Engineer: The target is a family 2 glycosyl transferase from Psychroserpens.

Target sequence: MRIGIIIIFHNDEKKINTNSFIKYCNKTERIEFCLVNNHSKDDTYFVLKEIKAQCNNVSVVNIKKFKADNQAIKAGARYMFNHTNFNHIGYISMSILNKTNGVLMTLLETINKNQNAIATYNAMVLSSREVKQTMFQKLFSVIDHLTQLNLENQYIESRLSGKY

Starting minibinder: GALEAVEAIIDALAGQKISLEELLDIVDDNAPFGSLEVSLKLDEIIQDDDDDEDGKPSEEDLARLRKAMVKLAEDYPEDMLNIDKSVEKAVQ

Co-folded model of the target and the binder:
């Protein structure tokens, strides 16, 4: 089983812990990452390239002209479809993650702990669909799948921390 | 046929009646069986075009795209015909 994860970044340099990301990627053998730089004006692209240089399961796609999230996701997907066969390809939008108070590294650990559940759920979703799907229609939102699996609280900061 | 559709689409691009980005969206939506090579070539041309002055694809780019689209037309003619129908709507 092989899972691809696309992550869309735009001006997110402060949301990326480079050393933690490198450590995470090097311990995850079944997950390959496609990090998409969507025309960032800060040091995001530099950070993504440093991660790629230290990880053999990370690719970086650079978007020269800013795109909407759905088009940036497609750019990452074209790269992943061209380079290997995946059983499942999911995407994460940093803009959506930030709006939901999610923490990237905690989300990635949640994915690692729940790989089989995510894959099993995604297989069920795909099998329930009509016959013809484009390769882009087979992509899944990681955040949406985790919500359906009732796992969203594992990466979102608790509002009631320390309350009983 | 499907080969005539390829030439019509290339002519529409050359005449700037449709953009490369519009065609990429149409291909992605209408070719479930054989779109990848055409979509990759389109995305490659779009990302390499730093000259925004008039946005015209080069003759070399059009020739590379035509080759990929002919392959799609040969392997999946119905996908190519569906693309052409959508391009015709976009040009109107």
């Amino acid at each position: 089983m092989r899972i691809g994860i696309i992550i869309i970044f735009h001006n997110d340099e402060k949301k990326i812990n480079t050393n933690s990301f490198i450590k995470y990627c090097n311990k995850t053998e079944r997950i390959e990452f496609c990090l998409v730089n969507n025309h960032s004006k800060d040091d995001t692209y530099f950070v993504l390239k440093e991660i790629k240089a230290q990880c053999n399961n990370v690719s970086v796609v650079n978007i020269k002209k800013f795109k909407a999230d759905n088009q940036a996701i497609k750019a990452g997907a074209r790269y992943m479809f061209n380079h290997t066969n995946f059983n499942h390809i999911g995407y994460i939008s940093m803009s959506i993650l930030n709006k939901t108070n999610g923490v990237l590294m905690t989300l990635l650990e949640t994915i690692n702990k729940n790989q089989n559940a995510i894959a099993t759920y995604n297989a069920m979703v795909l099998s329930s669909r009509e016959v013809k799907q484009t390769m882009f229609q087979k992509l899944f939102s990681v955040i949406d799948h985790l919500t359906q699996l009732n796992l969203e609280n594992q990466y979102i900061e608790s509002r009631l921390s320390g309350k009983y | 046929g499907a080969l005539e559709a390829v030439e019509a689409i290339i002519d529409a691009l050359a005449g700037q009646k449709i953009s490369l980005e519009e065609l990429l969206d149409i291909v992605d939506d209408n070719a479930p069986f054989g779109s990848l090579e055409v979509s990759l070539k389109l995305d490659e041309i779009i990302q390499d075009d730093d000259d925004d002055e008039d946005g015209k694809p080069s003759e070399e780019d059009l020739a590379r795209l035509r080759k990929a689209m002919v392959k799609l037309a040969e392997d999946y003619p119905e996908d190519m015909l569906n693309i052409d129908k959508s391009v015709e709507k976009a040009v109107q």

Analyst: Every structure and outcome here is a prediction, and none rests on measurement.

Engineer: What does K85E do to the binder?

Analyst: Computed binding is essentially unchanged, so the starting design remains the parent. Neither side chain at this helix 5 position keeps contact with the target. Elsewhere, the binder's Q47 loses a backbone hydrogen bond to the target's K64, at no apparent cost.

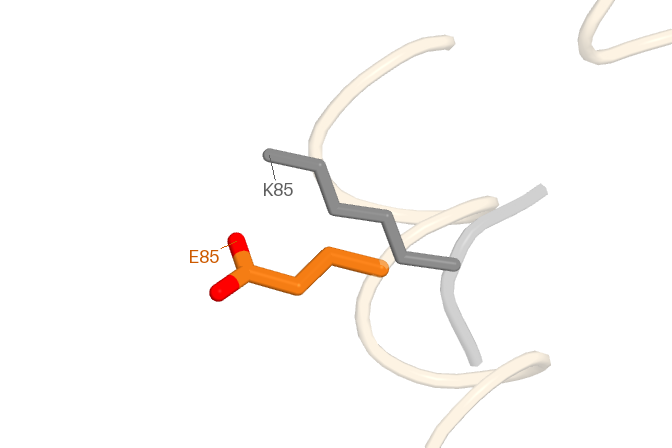
K85E has no target residue near enough to draw; close-ups show old side chains in gray, new ones in orange and target residues in blue. Dashes in these pictures mark polar contacts in a single prediction; the text counts only contacts that most of the models share.

Engineer: How about D29E/S39K?

Analyst: This is a much poorer predicted binder, with no reliable docked arrangement. In the parent, D29 in helix 2 grazes the target's K74 and T134, while S39 in helix 3 rests against its R78. A long, positive lysine could crowd and repel that arginine, though D29E may contribute.

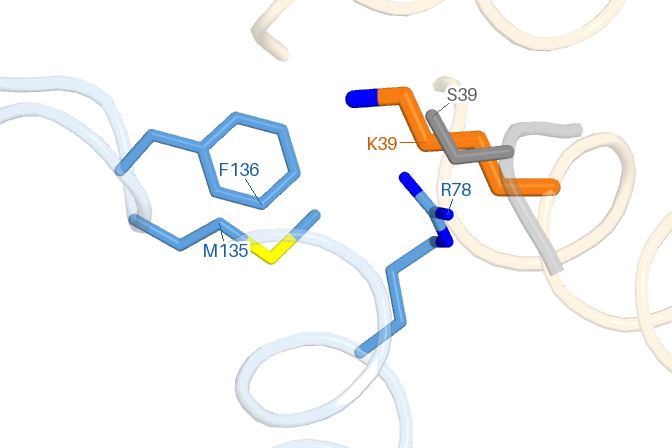
S39K is shown with target residues R78, M135 and F136.

Engineer: And L36D/I46D, both in helix 3?

Analyst: The pair is predicted to destabilize the complex severely, leaving its geometry uncertain. The parent's L36 lies against the target's F81 and M135, while I46 has no lasting contact. Putting a short, charged aspartate against those hydrophobic side chains is the likelier problem, but neither mutation appears alone.

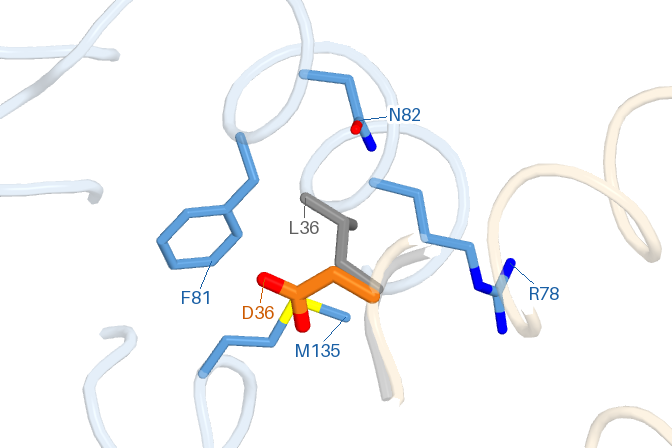
L36D is shown with target residues R78, F81, N82 and M135.

Engineer: What happens with I9S/S35A/D49Q/Y76D?

Analyst: Computed binding goes up sharply, and this becomes the parent. Loop position 49 goes from brushing the target's K65 to making a backbone hydrogen bond with it. Position 35 loses a faint contact with the target's M135, and positions 9 and 76 have no stable contact before or after.

The binder's F33 now packs against the target's F81 and M135, and L36 reaches R78, although Q47 and D50 lose bonds to K64. Better hydrophobic packing may explain the gain, but no single mutation can be credited.

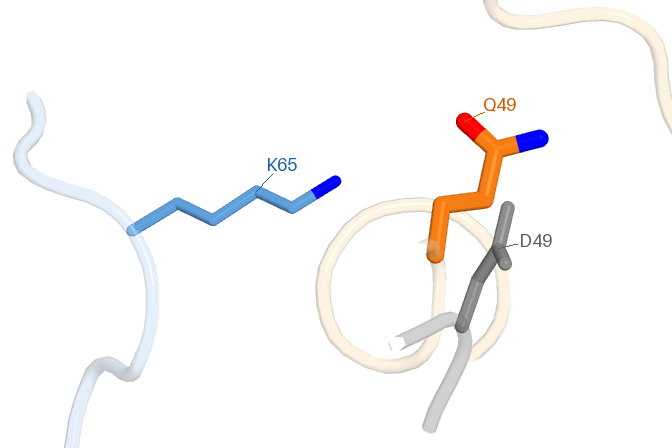
D49Q is shown with target residue K65.

Engineer: What about P32G, in the loop after helix 2?

Analyst: It is predicted to stabilize the complex and is carried forward. Proline only skims the target's M135; glycine lightly touches Q133, T134 and M135. The binder's S39 also gains a hydrogen bond to the target's R78. Glycine's flexibility may let the loop and neighboring helix settle more comfortably.

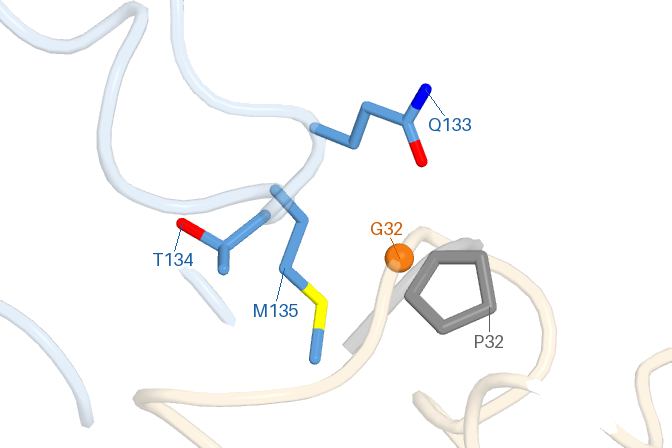
P32G is shown with target residues Q133, T134 and M135.

Engineer: How does D29L/A31M/F33H/I46V compare?

Analyst: Computed binding goes down steeply. M31 does gain packing against the target's F81, M135 and F136, plus a backbone hydrogen bond to M135. But H33 gives up phenylalanine's packing on F81 and M135, L29 cannot keep aspartate's salt bridge to K74, and V46 loses a backbone hydrogen bond to K65. Those losses plausibly outweigh the gains, which include a salt bridge from the binder's D28 to K74.

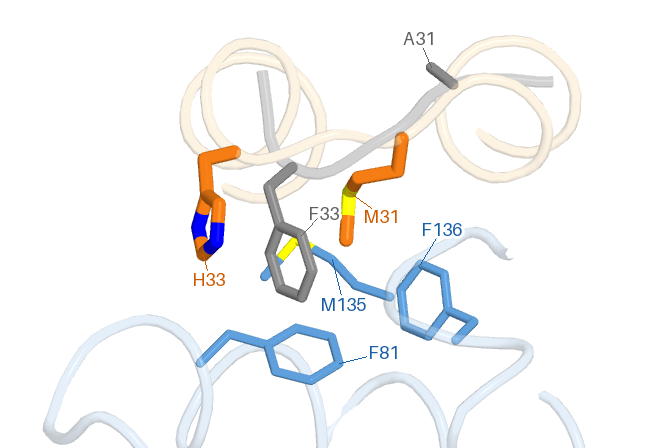
A31M and F33H are shown with target residues F81, M135 and F136.

Engineer: What does D48P do?

Analyst: It gives a far poorer predicted binder that finds no dependable placement. The parent's D48, in helix 3, forms a salt bridge with the target's K64. Proline removes the charge and may also distort the helix, so either effect could matter.

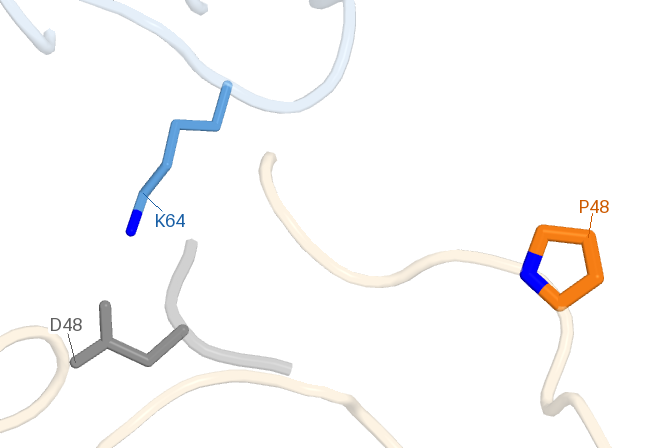
D48P is laid onto the parent's pose, with target residue K64.

Engineer: And D28S/D48K?

Analyst: Together they are predicted to destabilize the complex greatly. In helix 2, the parent's D28 forms a salt bridge with the target's R78 and packs against K74 and F136; serine keeps only a hydrogen bond to R78. K48 loses the salt bridge to the target's K64. Despite new bonds from the binder's E21 and Q47, removing two acids from a positive surface probably costs too much.

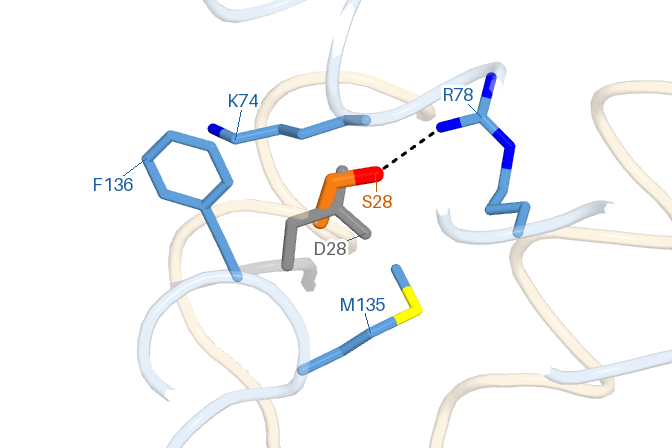
D28S is shown with target residues K74, R78, M135 and F136.

Engineer: What comes of L36R/Q47E?

Analyst: The result is a better predicted binder, which takes over as parent. R36 gives up leucine's contacts with the target's R78 and M135, but still packs against F81 and N82 and adds hydrogen bonds to both. Unlike aspartate, arginine has a long hydrocarbon stem for packing beneath its polar tip.

E47 keeps a hydrogen bond to the backbone of the target's K64 and trades one to K65 for a salt bridge with K67. The binder's D51 also pairs with K65, while D29 loses its bridge to K74. Either mutation could drive the gain.

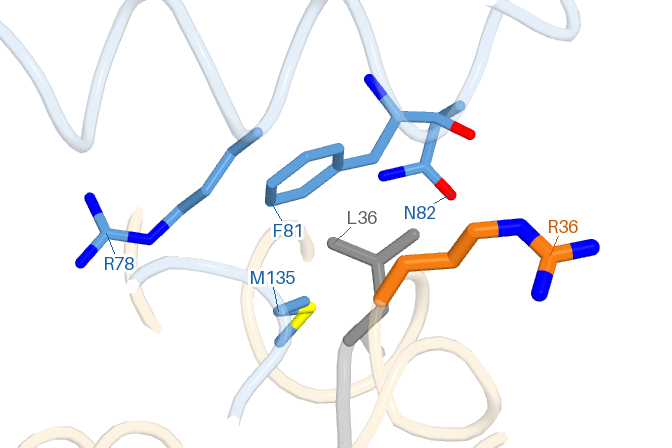
L36R is shown with target residues R78, F81, N82 and M135.

Engineer: How does S39E/I46Y fare?

Analyst: Computed binding goes down a long way, and no convincing complex emerges. The parent's S39 packs against and hydrogen-bonds to the target's R78, whereas I46 has no persistent contact. Glutamate should suit arginine by charge, yet this variant suffers as the one with K39 does. Space may be the constraint, although the bulky Y46 could also be responsible.

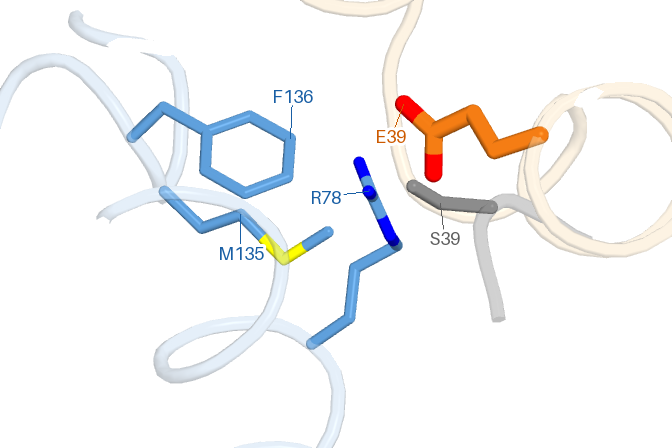
S39E is shown with target residues R78, M135 and F136.

Engineer: What about L40I, in helix 3?

Analyst: That is predicted to destabilize the complex. Leucine touches the target's R78 and N82, but isoleucine touches only R78. The binder's R36 also loses its hydrogen bonds to F81 and N82, while A31 and S39 gain contacts with M135. Branching close to the backbone may shift the helix away from N82.

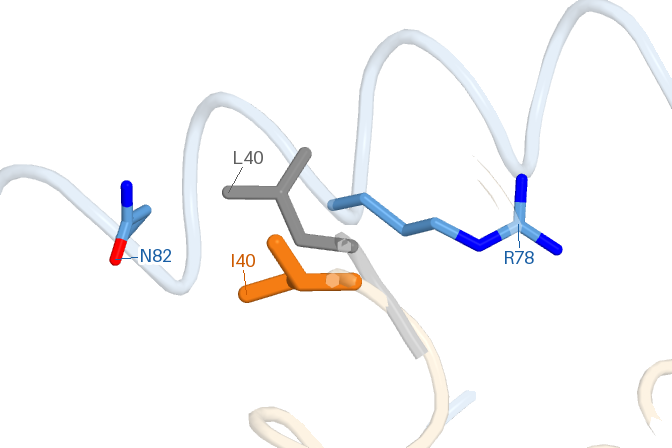
L40I is shown with target residues R78 and N82.

Engineer: And L40M?

Analyst: Computed binding holds about level, and the parent keeps L40. Methionine preserves the packing against both the target's R78 and N82, which suggests that reaching both matters more than the exact hydrophobic residue.

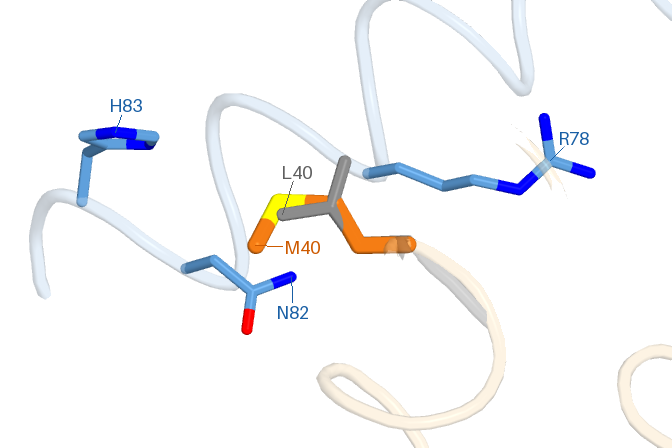
L40M is shown with target residues R78, N82 and H83.

Engineer: What if R36L/D76Y restores two starting residues?

Analyst: It makes a poorer predicted binder. L36 regains packing against the target's R78 and M135 but lacks arginine's hydrogen bonds to F81 and N82. The binder's D51 loses its salt bridge to K65, and S39 its packing on R78. Since E47 is retained, this supports a role for R36, though loop position 76 could act indirectly without touching the target.

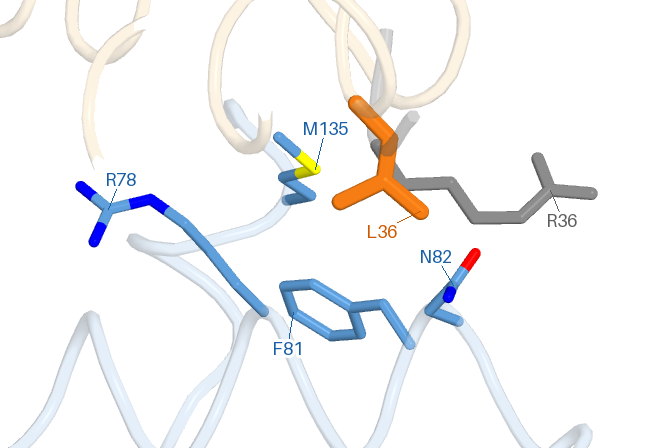
R36L is shown with target residues R78, F81, N82 and M135.

Engineer: What is the effect of L24Y/F33V/S39Y/L40D?

Analyst: The set is predicted to destabilize the complex heavily, with no trustworthy binding mode. The parent's L24, S39 and L40 all pack against the target's R78, and F33 against F81. Two tyrosines could crowd the arginine, while valine and aspartate offer less hydrophobic surface. Their individual effects cannot be separated.

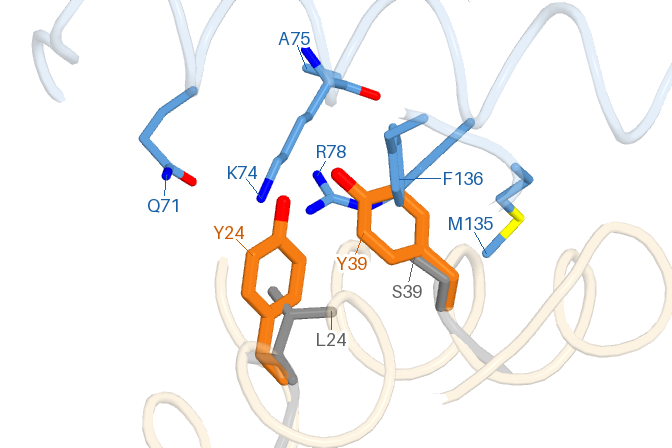
S39Y and L24Y are laid onto the parent's pose, with target residues Q71, K74, A75, R78, M135 and F136.

Engineer: And E47V/D48L?

Analyst: Computed binding goes down drastically, and the binder's placement becomes unclear. The parent's E47 and D48 form salt bridges with the target's K67 and K64, respectively, and hydrophobic side chains can make neither. Proline, lysine and leucine at 48 all accompany large losses, consistent with a need for the acid.

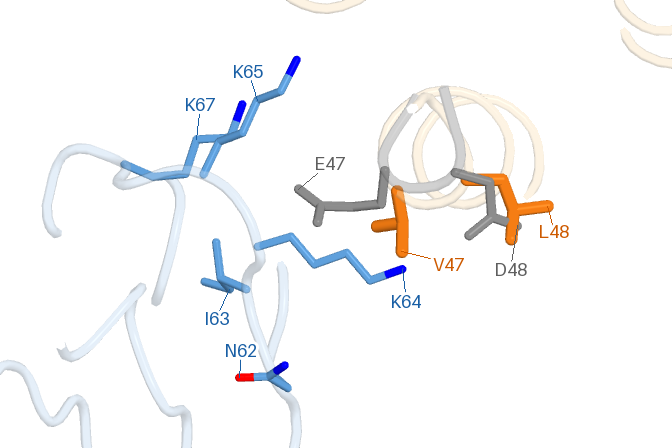
E47V and D48L are shown with target residues N62, I63, K64, K65 and K67.

Engineer: Which design comes out best overall?

Analyst: The one carrying I9S/P32G/S35A/L36R/Q47E/D49Q/Y76D, a far better predicted binder than the start, with a confidently modelled interface.

Its sequence: GALEAVEASIDALAGQKISLEELLDIVDDNAGFGAREVSLKLDEIIEDQDDDEDGKPSEEDLARLRKAMVKLAEDDPEDMLNIDKSVEKAVQ

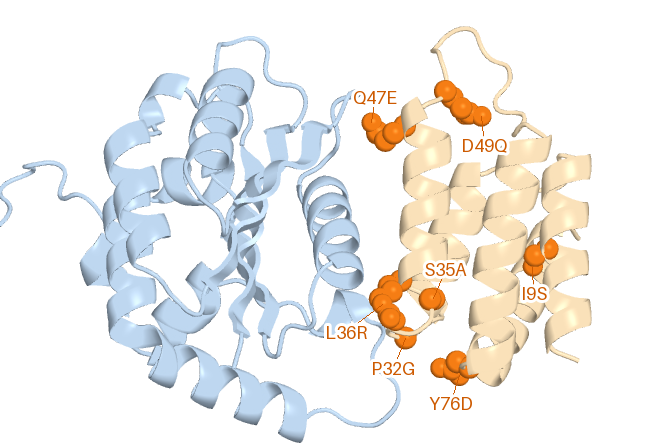
The final complex shows the target in pale blue and the binder in pale orange, with side chains that differ from the start as orange spheres.

Engineer: So what does this target want from a binder?

Analyst: The predictions favor surrounding the target's R78 with leucine at binder position 24, aspartates at 28 and 43, a small serine at 39, and leucine or methionine at 40, which also reaches N82. Near the target's F81, they favor phenylalanine at 33, a flexible glycine before it, and arginine at 36 for both packing and hydrogen bonding. The target's loop lysines K64, K65 and K67 suit the binder's acids D48, D51 and E47, respectively.

They argue against isoleucine at 40 and proline at 48. With less certainty, because these mutations come in combinations, they also discourage larger residues at 39, aspartate at 36, replacing F33, and stripping the acids from 28, 47 or 48.